Designing an antibody against Gp65

Our target is Gp65, a protein from Burkholderiaceae, and the chain shown may be just one domain of it.

Target sequence: MSEIACIELSSVPAPLVSCAARRVDGKSGDRVIAFNGCPVVGREVDGGEIEFSFPRTIEIRESLIDWMLYWGIPFRVMP

The site combines helices, strands and loops, and we approach it with an antibody Fv.

Starting design: VH: QVQLVQSGAEVKKPGASVKVSCKAFGYTSTGLSWHWVRQAPGQGLEWVGWILSYDDFTNYAQKFQGRVTMTRDTSISTAYMELSRLRSDDTAVYYCARLLRFRTQKYIWGQGTMVTVSS VL: DIQMTQSPSSVSASVGDRVTIACRASESIYNYLNWYQQRPGKAPQLLIYASNKLPSGVPSRFSGSGSGTDFTLTINSLQPEDFATYYCQQYLPNHKTFGGGTKLEIK

Numbering is sequential along each chain shown. Antibody residues carry H: for heavy or L: for light, and target residues have no prefix. The structures and binding effects that follow may be plausible, but all are computed and none is measured. Each candidate is made from the best so far, the working design, and compared with it.

We begin with L:H95P in CDR-L3, where L:His95 has no lasting contact with the target. The candidate ranks lower and is set aside. Its binding arrangement cannot be modelled reliably, so contacts offer no explanation, though proline may distort the loop.

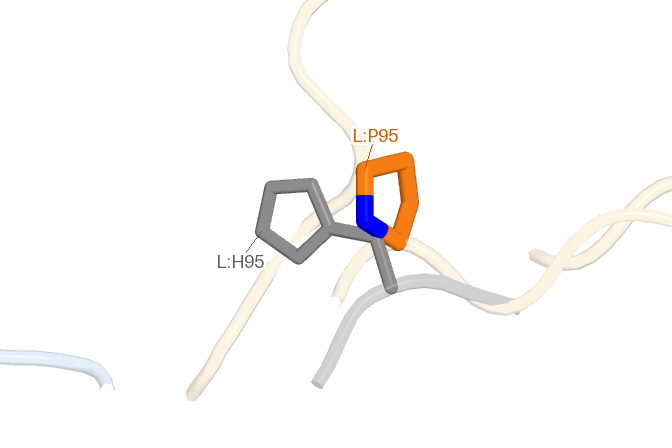
L:H95P, with the old side chain gray and the new one orange; target residues, blue in close-ups, are too distant to appear here. Throughout, dashed lines are the polar contacts of just the one model drawn; some don't hold up in repeat predictions, and the text doesn't count them.

In the same loop, L:P93G replaces a proline that rests against Cys19. Predicted affinity is far higher, and this becomes the working design. Glycine only grazes Cys19 and Asn36, and H:Leu32 loses its packing against Pro39, so added contact is not the explanation. Perhaps a freer backbone lets the neighbouring residues make their hydrogen bonds with less strain.

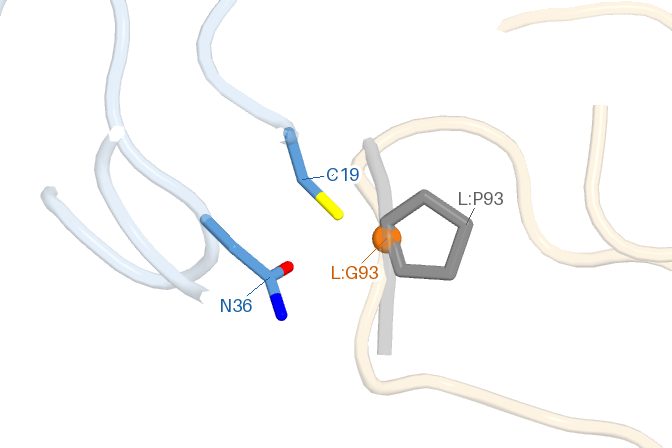
L:P93G beside target Cys19 and Asn36.

Now consider L:Y91T, at a tyrosine whose backbone hydrogen-bonds to Asn36. The ranking is about the same, and we keep the tyrosine. Threonine makes the same bond, which probably explains the indifference: a main-chain interaction can survive a change of side chain.

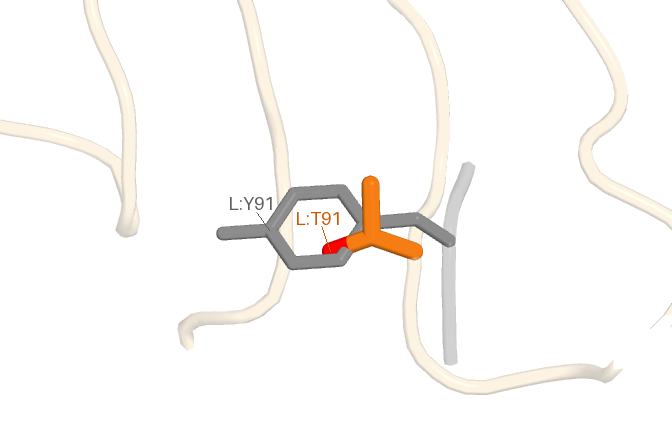
L:Y91T, with no target residue near enough to draw.

L:N94F replaces an asparagine that hydrogen-bonds to the backbone of Cys19, Ala34 and Asn36 and also packs against Asn36. It comes out far behind in the prediction, so asparagine stays. Phenylalanine lies against Ala21, Ala34 and Phe35, but its ring cannot supply those bonds. This stretch of target backbone appears to need a polar partner more than extra hydrophobic cover.

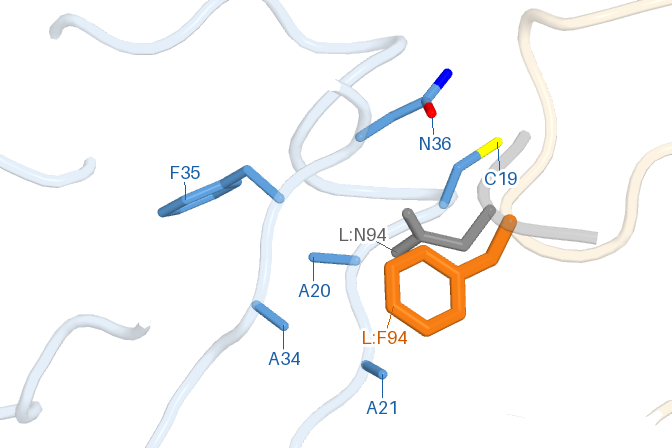
L:N94F among target Cys19, Ala21, Ala34, Phe35 and Asn36.

Over in CDR-H2, H:N59Q lengthens a side chain that just brushes Ala21 and Arg23. The replacement is predicted to be tolerated, with no real gain, and is not adopted. Glutamine packs against Ala21, while H:Thr30 and H:Leu32 pick up Glu59 and Pro39, respectively. However, L:Asn94 loses its packing on Asn36, so the changes may offset one another.

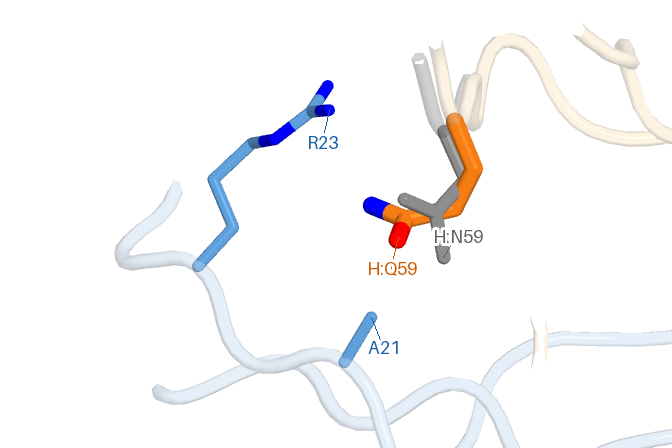
H:N59Q near target Ala21 and Arg23.

H:F102H takes us to CDR-H3, where phenylalanine sits against Asn36, Gly37, Tyr70 and Trp71. Predicted affinity is lower. Histidine keeps only the Gly37 contact, suggesting that its smaller, more polar ring is a poor partner for the target's two aromatic residues.

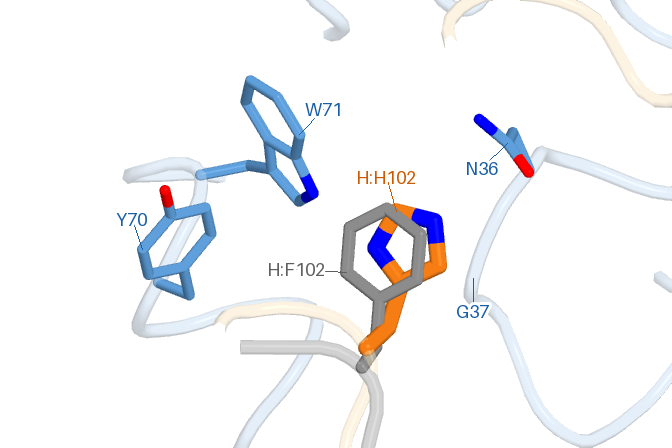
H:F102H with target Asn36, Gly37, Tyr70 and Trp71.

H:F102Y starts from that same phenylalanine, with the same neighbours, and adds a hydroxyl. This candidate ranks lower, so phenylalanine remains. Tyrosine preserves the packing and even adds a hydrogen bond to Asn36, so the contacts alone do not account for the result. One possibility is that taking the hydroxyl out of water costs more than the new bond repays.

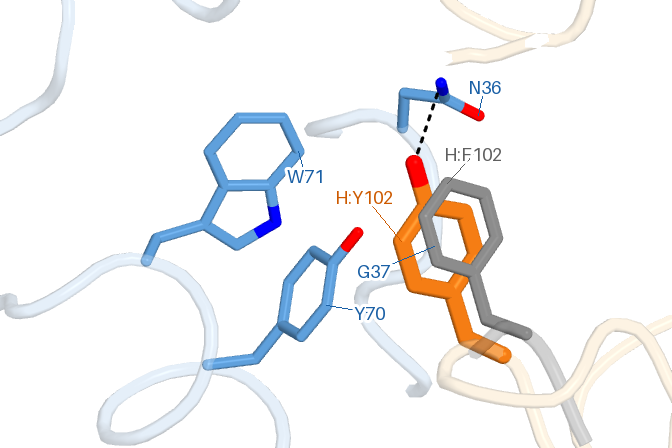
H:F102Y against target Asn36, Gly37, Tyr70 and Trp71.

L:P55A changes a CDR-L2 proline that makes no consistent contact with Gp65. It comes out about level in the prediction, and the working design stands. Alanine does not engage the target either. Elsewhere, H:Thr30 gains packing on Glu59 and H:Leu32 on Pro39, with no evident benefit.

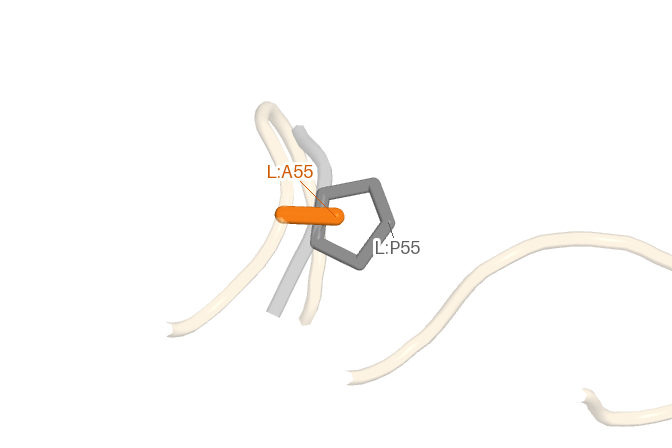
L:P55A, with no target residue within drawing range.

Next comes a pair, H:T58V + H:R103L. The threonine hydrogen-bonds through its backbone to Arg23, and the arginine lies against Tyr70. Together the replacements are predicted to be damaging, and neither is kept. Valine retains the backbone bond and leucine still meets Tyr70, but H:Phe102 loses its own contact with that tyrosine. Disturbed aromatic packing is a plausible cause, although we cannot assign it to either replacement alone.

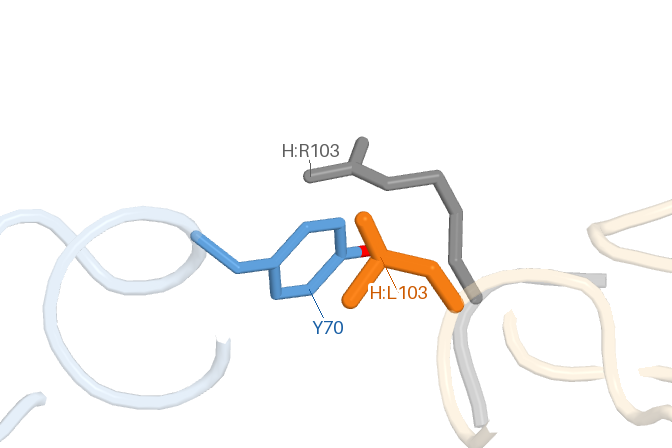
H:R103L next to target Tyr70.

H:F57L replaces a ring that spans Ala21, Arg23, Val32, Ala34 and Val41. Predicted affinity is far lower, and we retain the ring. Leucine reaches only Arg23 and Ala34, and H:Asp55 loses a hydrogen bond to the backbone of Val41. This largely nonpolar patch seems to need a broad, flat side chain, which may also steady the surrounding antibody loop.

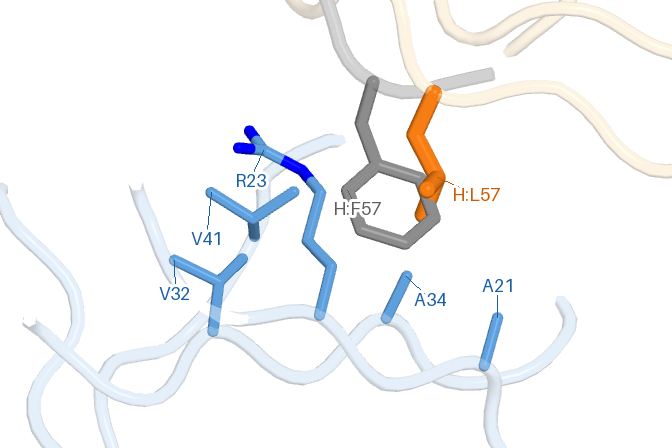
H:F57L over target Ala21, Arg23, Val32, Ala34 and Val41.

In CDR-H1, H:L32I changes a leucine that only skims Gly37, Pro39 and Ser63. The candidate ranks higher and becomes the working design. Isoleucine packs against Pro39, and H:Thr30 gains contact with Glu59. Branching closer to the backbone may fit the proline ring better, though similar contacts appear in earlier candidates without any gain, so they are not the whole explanation.

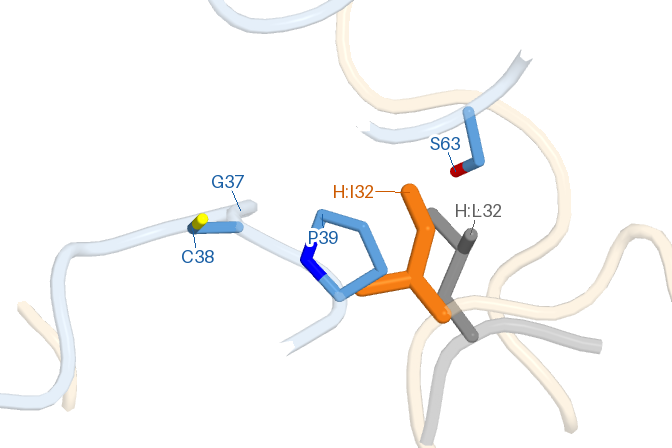
H:L32I alongside target Gly37, Cys38, Pro39 and Ser63.

On this background, H:F102L puts an aliphatic side chain where phenylalanine touches Asn36, Gly37, Tyr70 and Trp71. It comes out behind in the prediction and is dropped. Leucine holds Gly37 and Tyr70 but gives up Asn36 and Trp71, while L:Leu92 gains contact with Pro15. Taken with histidine and tyrosine, this suggests that the position prefers a ring that is both large and nonpolar.

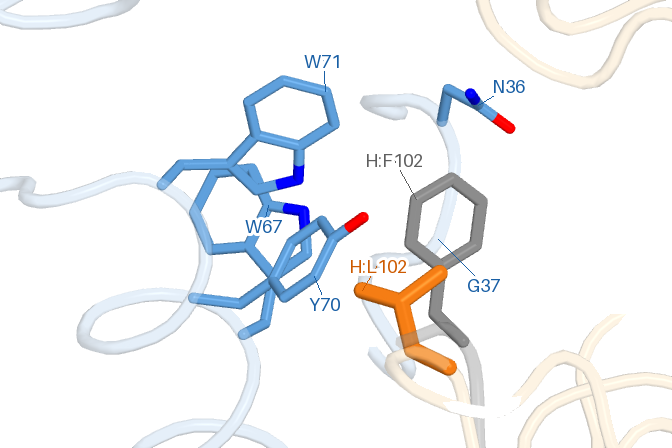
H:F102L amid target Asn36, Gly37, Trp67, Tyr70 and Trp71.

H:T30H + L:G93Y enlarges two residues: a threonine packed against Glu59, and the glycine lightly touching Cys19 and Asn36. The pair ranks lower and is not carried forward. Histidine contacts Glu59 and Ser63, and tyrosine rests on Cys19. Losing glycine's flexibility would fit what we see with proline at that position, but the histidine could also be responsible.

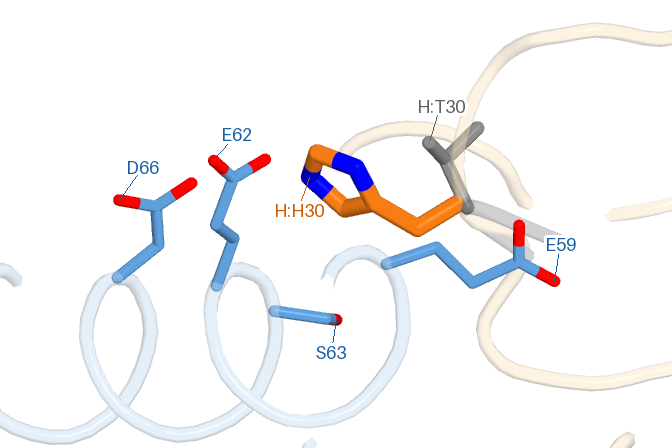
H:T30H facing target Glu59, Glu62, Ser63 and Asp66.

In H:S29T + L:Y32Q, the outgoing serine has only glancing contact with Thr57, Glu59 and Ile60, while the tyrosine packs against Tyr70 and Trp71. The combination is predicted to be advantageous, and both replacements join the working design. H:Thr29 packs against Glu59, and L:Gln32 keeps both aromatic contacts while hydrogen-bonding to Tyr70. Nearby, H:Thr30 trades its packing on Glu59 for a backbone hydrogen bond to it and meets Ile60, and L:Tyr30 reaches Trp71. A better fit in either region, or both, could explain the gain.

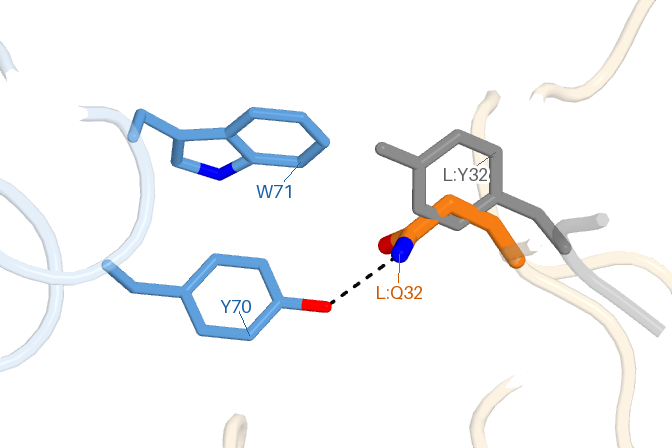
L:Y32Q beside target Tyr70 and Trp71.

H:Y54N + H:T58A shrinks a tyrosine lying against Pro55 and Ile60, along with the threonine whose backbone bonds to Arg23. Predicted affinity is essentially unchanged, and the working design stays as it is. Asparagine keeps the Ile60 contact and alanine keeps the backbone bond. Neither original side chain seems essential, although opposing effects could be hidden within the pair.

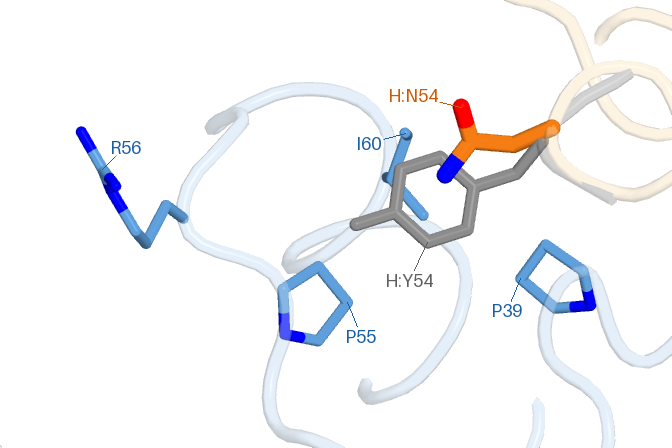
H:Y54N with target Pro39, Pro55, Arg56 and Ile60.

The best design overall therefore carries H:S29T + H:L32I + L:Y32Q + L:P93G. It ranks far higher than the start, and its interface is modelled with confidence.

Final design: VH: QVQLVQSGAEVKKPGASVKVSCKAFGYTTTGISWHWVRQAPGQGLEWVGWILSYDDFTNYAQKFQGRVTMTRDTSISTAYMELSRLRSDDTAVYYCARLLRFRTQKYIWGQGTMVTVSS VL: DIQMTQSPSSVSASVGDRVTIACRASESIYNQLNWYQQRPGKAPQLLIYASNKLPSGVPSRFSGSGSGTDFTLTINSLQPEDFATYYCQQYLGNHKTFGGGTKLEIK

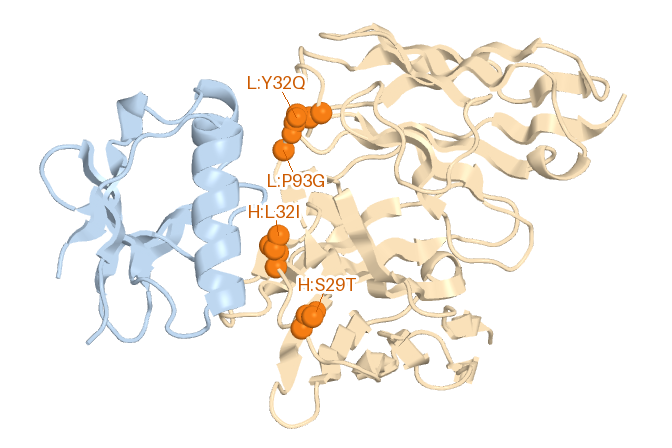
The whole final complex, with the target pale blue, the antibody pale orange and the side chains that differ from the start as orange spheres.

So what does Gp65 want from a binder? The predictions favor a hydrogen-bonding CDR-L3 supported by two nonpolar rings. L:Asn94 offers a small amide to the backbone of Cys19, Ala34 and Asn36, while L:Lys96 and the backbones of L:Tyr91 and L:Leu92 also bond to Asn36. Within that loop, flexible L:Gly93 is preferred. H:Phe57 covers the patch around Ala21, Ala34 and Val41, and H:Phe102 meets Trp67, Tyr70 and Trp71, with neighbouring H:Arg103 forming a salt bridge to Asp66 in the final model.

Around that core, the predictions favor branched H:Ile32 against Pro39 and, as a pair, H:Thr29 against Glu59 with L:Gln32 bonding to Tyr70. They argue against proline in place of L:Gly93 or L:His95, a hydrophobic ring in place of L:Asn94, leucine for either phenylalanine, and a more polar ring at H:Phe102. An extra contact is no guarantee of higher predicted affinity, so judge each replacement also by what it gives up.